Client: How can a binder suit a surface where charged lysines lie beside oily and aromatic side chains? My target is the type I restriction enzyme R protein N-terminal domain-containing protein from Bacteroidetes bacterium 4572_128.

The target sequence is: MEKVFSKKYSFKIKKENGKKYIFDFIRKKFVLLTPEEFARQNVIKFLVYEKNYSPNLIKIETSFKINNLRKRADILVFNNKGEAVLLVECKAPYLKLTKKVIEQIAIYNLKLNVKELLISNGIVHYFCKMKNEK

My starting minibinder, 93 residues long, is: DDDDDDDDDDDDDDEELKRLMKVFGRNYKKLPKEVKEVYKEAKKKLKEVEEDSDDDDKEEKKKEILQEFILDILELSESAYMIFIMMLIMMLN

Modelled complex:
């Protein structure tokens, strides 16, 4: 499990009706700014700028179905063959990522057969390599 | 089956927010002026919510104020961002 601290990124933020919105450059729209959304936007920039994932291969808040179970991922990254290669779970920046939380997320992803998992509060990123079960 | 419950999160969220705010307060004299101003504004808003005695969603409003404080610090500057990381580490120890 690798641990990486996030850089501070710049974001486009606007206020509307007393609420703040942050620009999501993957979805190309402003979304409501919450602590969890801030974490998600930090992870998106990290994936694009530091890990060099293509923005076109990143899907946000995506529902998918496997084994009759409907699942939702905060961020899902695909390769050029259309296979999911990285699953991301985002938490608010003030939350500690405990071993229990990481284990629960790993169990959630066993059936998806995704090779790598990123768990983040936007400030600290934890990378986990998943083993395939044959 | 039914009680997956889980108290797992909501109350813990609120406690972590409150704990982090306390860590900022305990280190107030060391904070840069720009961070002090954001902290003072958040404290002022919290006091105003507490004085509104008939509001049955006080705790939700307090949570929103604390969340806004966190977001304001994280966006303020490089040094404010680094201070947030330091305060988070202190809270977790």
């Amino acid at each position: 499990m690798e641990k990486v601290f996030s850089k501070k990124y710049s974001f486009k933020i606007k206020k509307e009706n007393g609420k703040k919105y942050i620009f999501d450059f993957i979805r190309k729209k402003f979304v409501l700014l919450t602590p969890e959304e801030f974490a998600r936007q930090n992870v998106i920039k990290f994936l694009v700028y530091e890990k060099n994932y293509s923005p076109n291969l990143i899907k946000i808040e995506t529902s998918f179905k496997i084994n009759n179970l409907r699942k939702r991922a905060d961020i899902l990254v695909f390769n050029n063959k259309g296979e999911a290669v990285l699953l991301v779970e985002c938490k608010a920046p003030y939350l500690k990522l405990t071993k229990k939380v990481i284990e629960q997320i790993a169990i959630y992803n066993l059936k998806l057969n995704v090779k790598e998992l990123l768990i983040s509060n936007g400030i600290v990123h934890y990378f986990c390599k998943m083993k395939n079960e044959k | 089956d039914d009680d997956d419950d889980d108290d797992d999160d909501d109350d813990d969220d609120d406690e972590e927010l409150k704990r982090l705010m306390k860590v900022f307060g305990r280190n107030y004299k060391k904070l840069p002026k720009e961070v002090k101003e954001v902290y003072k504004e958040a404290k002022k808003k919290l006091k105003e919510v507490e004085e509104d005695s008939d509001d049955d969603d006080k705790e939700e409003k307090k949570k929103e104020i604390l969340q806004e404080f966190i977001l304001d610090i994280l966006e303020l500057s490089e040094s404010a961002y680094m201070i947030f990381i330091m305060m988070l580490i202190m809270m977790l120890n």

Consultant: It has to balance pairing charges, covering nonpolar surface and leaving polar groups in water. The structures and outcomes here are computed, not measured, and real binding may differ. Each step makes one replacement in the incumbent, the best design so far.

Client: Is binding to the target preserved, improved, or reduced following E75L?

Consultant: Improved, in the prediction, so this becomes the incumbent. In binder helix 3, Glu75 rests against target Ile13; leucine keeps that contact and also reaches target Phe38. These nonpolar neighbours probably suit a hydrocarbon better than a carboxylate.

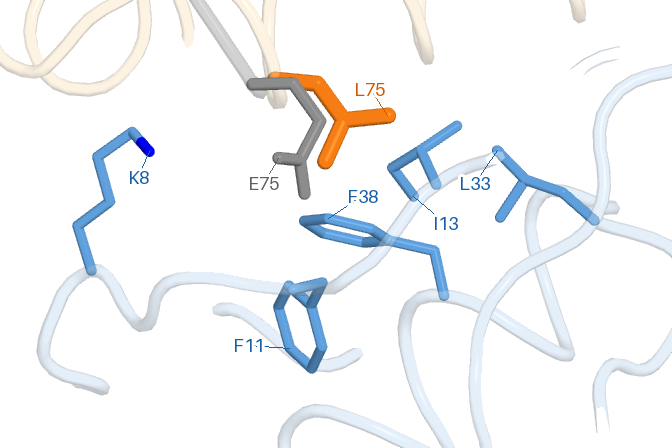
E75L with target Ile13 and Phe38, showing the old side chain in gray, the new in orange and target residues in blue. Each close-up shows one of several predicted models, with close polar atoms joined by dashes; the description keeps to bonds found in a majority of the models.

Client: Does Q67D improve complementarity at the interface?

Consultant: No, predicted binding is about unchanged, and the incumbent stays. Gln67 in helix 3 touches target Pro35 and hydrogen-bonds to target Tyr94. The shorter aspartate keeps only Pro35, so the bond seems dispensable in this design.

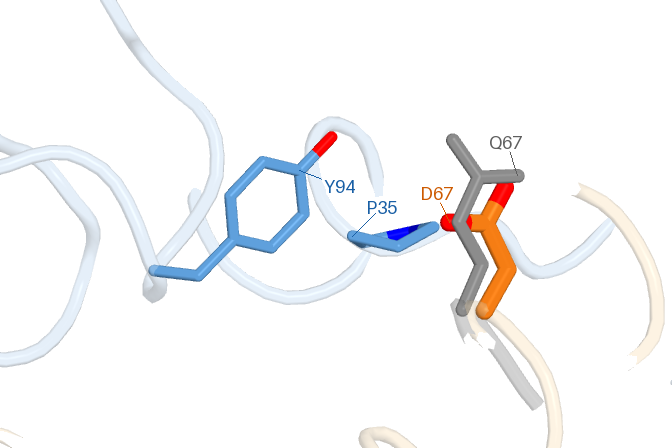
Q67D with target Pro35 and Tyr94.

Client: Would you expect L74N to destabilise the complex?

Consultant: Yes, it is likely greatly destabilised, so Leu74 stays. This helix 3 leucine lies against target Phe38 and Pro93. Asparagine loses Pro93 and gains a backbone hydrogen bond to target Lys8, apparently a poor exchange for nonpolar packing.

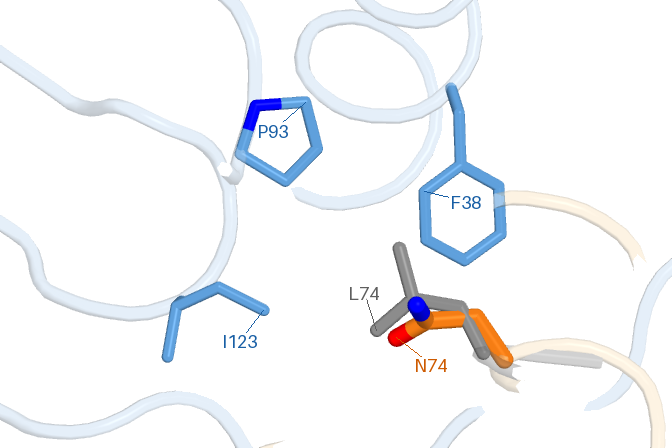
L74N with target Phe38, Pro93 and Ile123.

Client: Would L88N compromise the binder's hold?

Consultant: Unlikely; the hold is predicted to tighten, and Asn88 is carried forward. Leu88 in helix 4 leans on target Tyr94, which asparagine only grazes. However, binder Gln67 and Phe84 now settle against that ring, so removing the leucine may let them fit better.

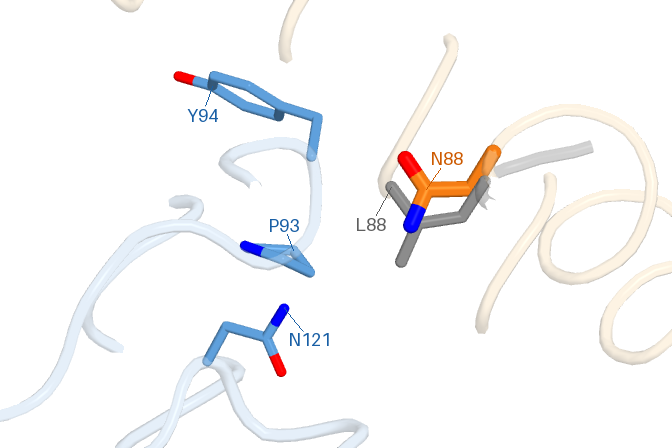
L88N with target Pro93 and Tyr94.

Client: Should Q67D be avoided in this new incumbent?

Consultant: Yes, predicted binding drops, so Gln67 stays. Aspartate keeps target Pro35 but gives up both the hydrogen bond and the packing with target Tyr94, and binder Phe84 also leaves that ring. A once neutral replacement now seems to have more to disrupt.

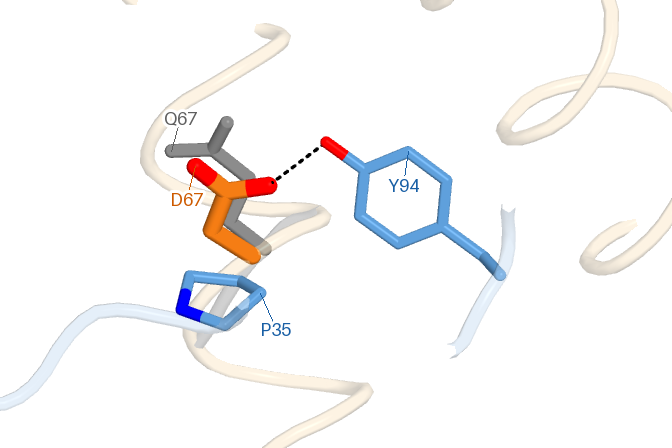
Q67D with target Pro35 and Tyr94.

Client: Would ordering L92N give me a better binder than I have now?

Consultant: No, an equivalent one is expected, and the incumbent stands. Either side chain at this helix 4 position meets target Lys96. Binder Gln67 stops packing against target Tyr94, at no evident cost.

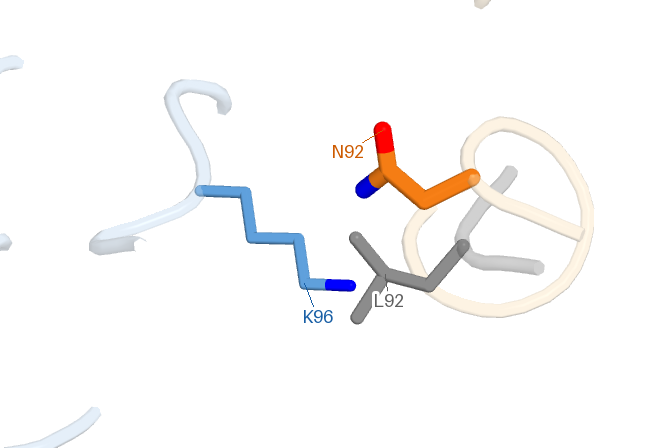
L92N with target Lys96.

Client: Is binding preserved, improved, or reduced following E16I?

Consultant: Improved, as modelled, and Ile16 joins the incumbent. Glu16 in helix 1 touches target Leu95, whereas isoleucine meets target Tyr94. A nonpolar side chain against that ring plausibly explains the gain, even though binder Gln67 loses its own packing there.

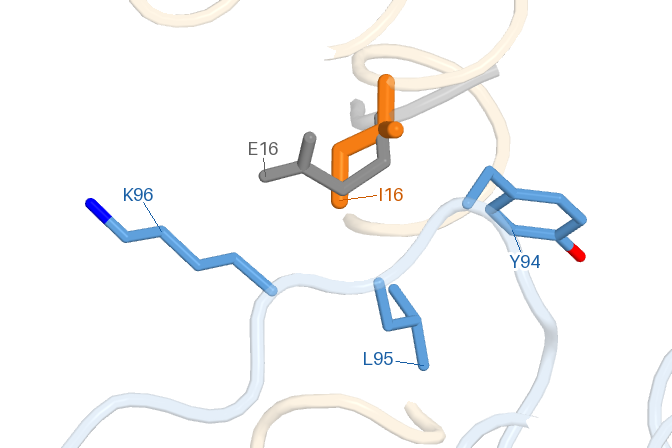
E16I with target Tyr94 and Leu95.

Client: Does F84Y improve complementarity?

Consultant: No, computed binding worsens sharply, so Phe84 remains. From helix 4, it covers target Pro93 and Tyr94; tyrosine instead meets target Phe5, Ile123 and Val124 as the binder shifts. Binder Ile83 and Met87 gain contacts, but Gln67 loses its hydrogen bond and Tyr81 its packing against target Lys8 and Ile123. The added hydroxyl may not fit the original arrangement.

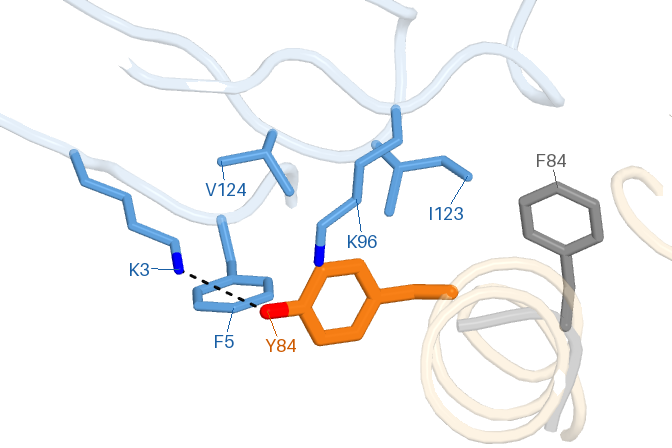
F84Y with target Phe5, Ile123 and Val124, the old binder overlaid on the new pose.

Client: Would you expect D10L to destabilise the complex?

Consultant: No, predicted stability stays about the same, as does the incumbent. Neither residue at this helix 1 position touches the target consistently. Binder Phe84 loses contact with target Pro93, without apparent penalty.

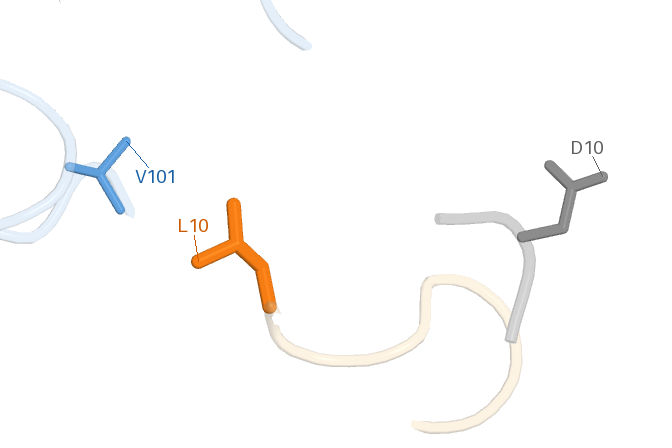
D10L with target Val101, the old binder overlaid on the new pose.

Client: Would D5I compromise the hold?

Consultant: Unlikely; the modelled hold is much the same, so Asp5 stays. This binder loop position makes no lasting target contact with either side chain, which probably explains the indifference.

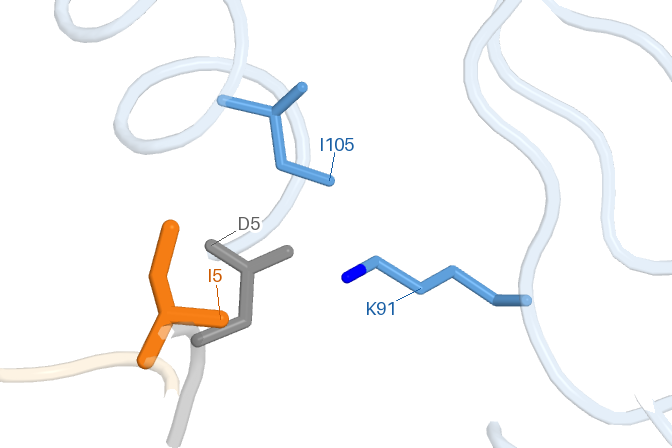
D5I with target Lys91 and Ile105.

Client: Should L74S be avoided?

Consultant: Yes, predicted binding drops steeply, and Leu74 is retained. Serine keeps target Phe38 but loses Pro93. The binder also moves, parting its Tyr81 from target Ile123 and its Phe84 from target Tyr94. Together with asparagine, this suggests that position 74 needs nonpolar bulk.

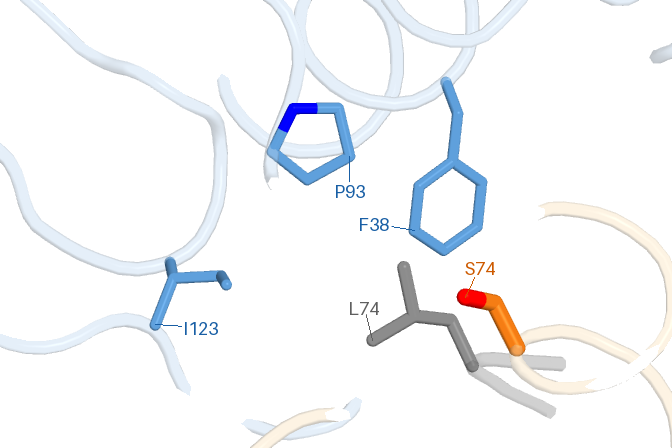
L74S with target Phe38, Pro93 and Ile123.

Client: Would ordering L17N give me a better binder?

Consultant: No, a worse one is predicted, so Leu17 stays in helix 1. Both residues touch target Tyr94, but with asparagine, binder Gln67 loses its hydrogen bond to that tyrosine. Leucine may support the ring better than a polar amide does.

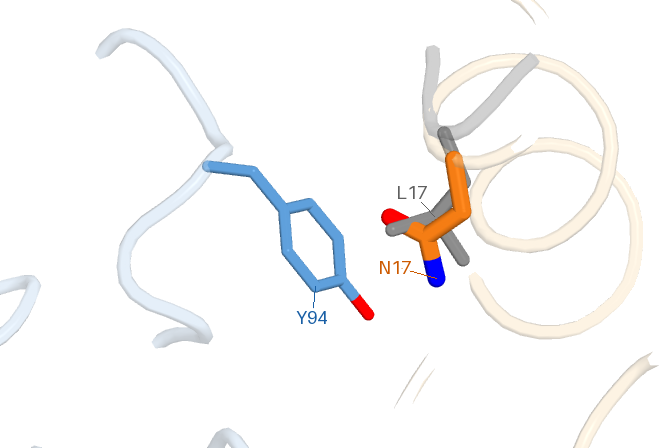
L17N with target Tyr94.

Client: Is binding preserved, improved, or reduced following L75E?

Consultant: Greatly reduced, in the prediction, and the incumbent keeps Leu75. Restoring glutamate preserves contact with target Ile13 but forfeits Phe38. This mirrors the first step and supports a preference for nonpolar chemistry here.

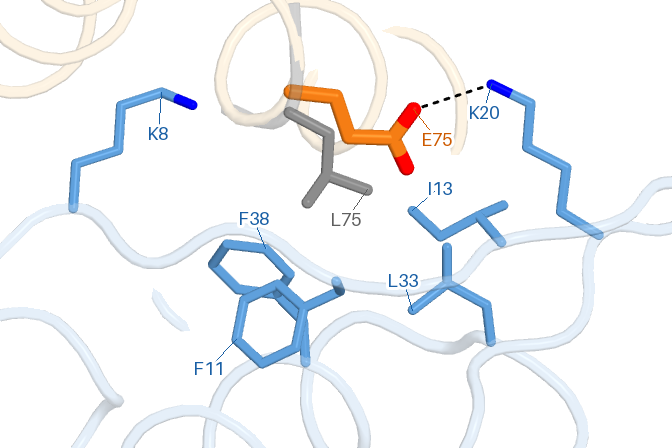
L75E with target Ile13, Lys20 and Phe38.

Client: Does S77V improve complementarity?

Consultant: No, modelled binding is far worse, so Ser77 stays. This binder loop serine only brushes target Lys8, while valine makes a backbone hydrogen bond to it. The binder repositions and gains other polar contacts, but its Tyr81 stops packing against target Lys8 and Ile123, and its Phe84 leaves target Pro93. Branched valine may reshape the loop, sacrificing aromatic contacts that the new bonds cannot replace.

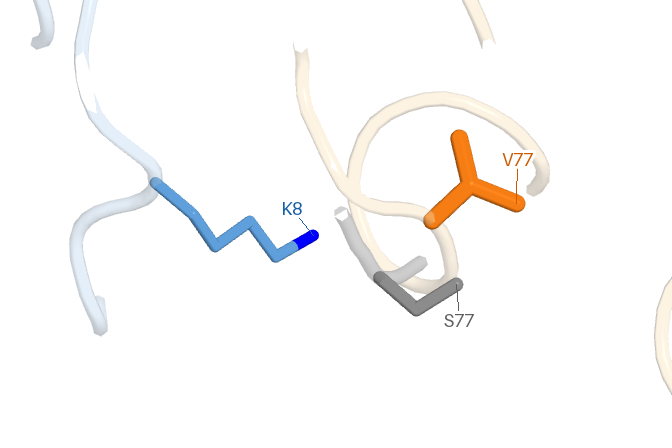
S77V with target Lys8, the old binder overlaid on the new pose.

Client: Would you expect L71E to destabilise the complex?

Consultant: Yes, severe destabilisation is expected, and Leu71 remains. From helix 3, it spans target Leu33, Thr34, Pro35 and Phe38. Glutamate loses Phe38, though binder Phe84 gains target Ile123. Taking a charge out of water onto this largely nonpolar patch is probably costly.

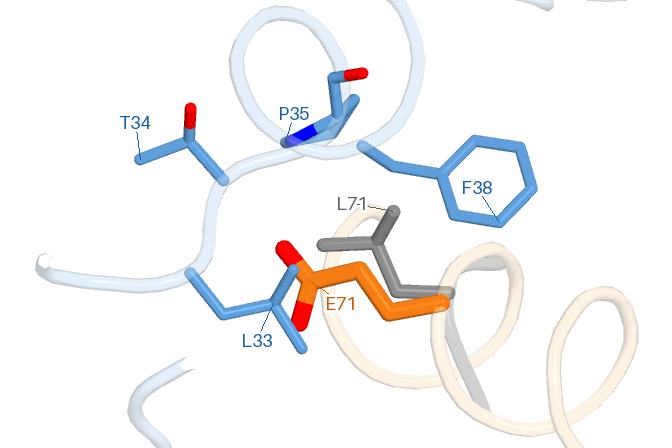
L71E with target Leu33, Thr34, Pro35 and Phe38.

Client: Would F84V compromise the hold?

Consultant: Yes, the predicted hold is far weaker, so Phe84 stays. Valine loses target Pro93 and Tyr94 and finds no steady partner, although binder Asn88 gains a hydrogen bond to the Tyr94 backbone. With tyrosine also faring badly, this position seems to need a ring's reach without a hydroxyl.

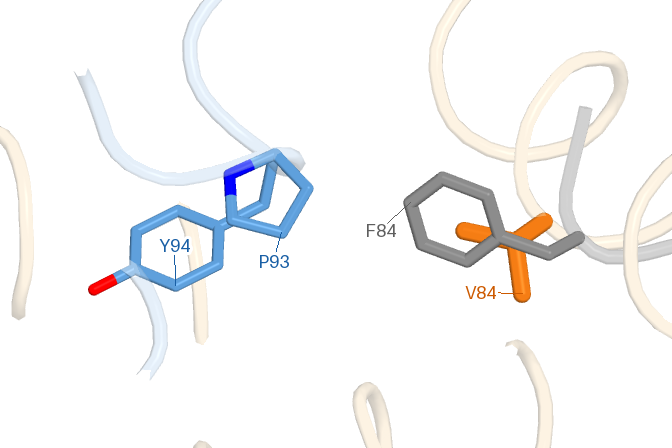
F84V with target Pro93 and Tyr94.

Client: Which design comes out best overall?

Consultant: The one carrying E16I, E75L and L88N. It is predicted to bind far better than the start, with a confidently modelled interface.

Its sequence is: DDDDDDDDDDDDDDEILKRLMKVFGRNYKKLPKEVKEVYKEAKKKLKEVEEDSDDDDKEEKKKEILQEFILDILLLSESAYMIFIMMNIMMLN

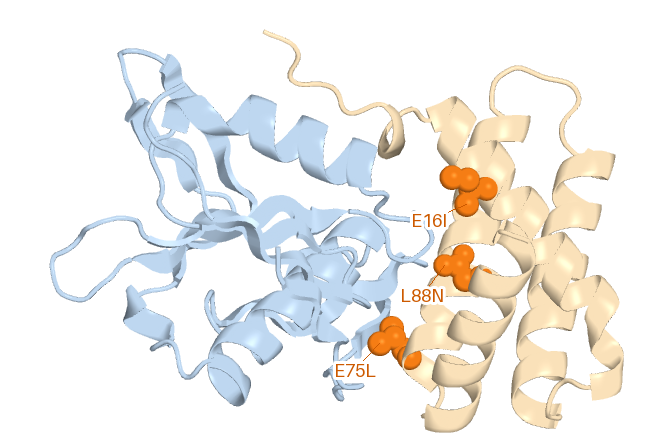
The final complex, with the target pale blue, the binder pale orange and side chains differing from the start as orange spheres.

Client: What does this target want from a binder?

Consultant: The predictions favor nonpolar cover for two target rings. Binder Leu71, Leu74 and Leu75 gather around target Phe38. Binder Ile16, Leu17 and Phe84 meet target Tyr94, with Gln67 supplying a hydrogen bond and asparagine preferred over leucine at position 88.

Binder Asp13 also hydrogen-bonds to target Tyr94, binder Tyr81 and Ile85 cover target Ile123, and binder Glu68 and Asp72 form salt bridges with target Lys20, though no step tests those positions directly. Binder positions 5, 10 and 92 appear indifferent to the replacements tried.

The predictions argue against polar or charged residues at binder positions 17, 71, 74 and 75, aspartate at 67 once Asn88 is present, valine at 77, and tyrosine or valine at 84. They favor keeping the nonpolar packing intact over trading it for extra hydrogen bonds.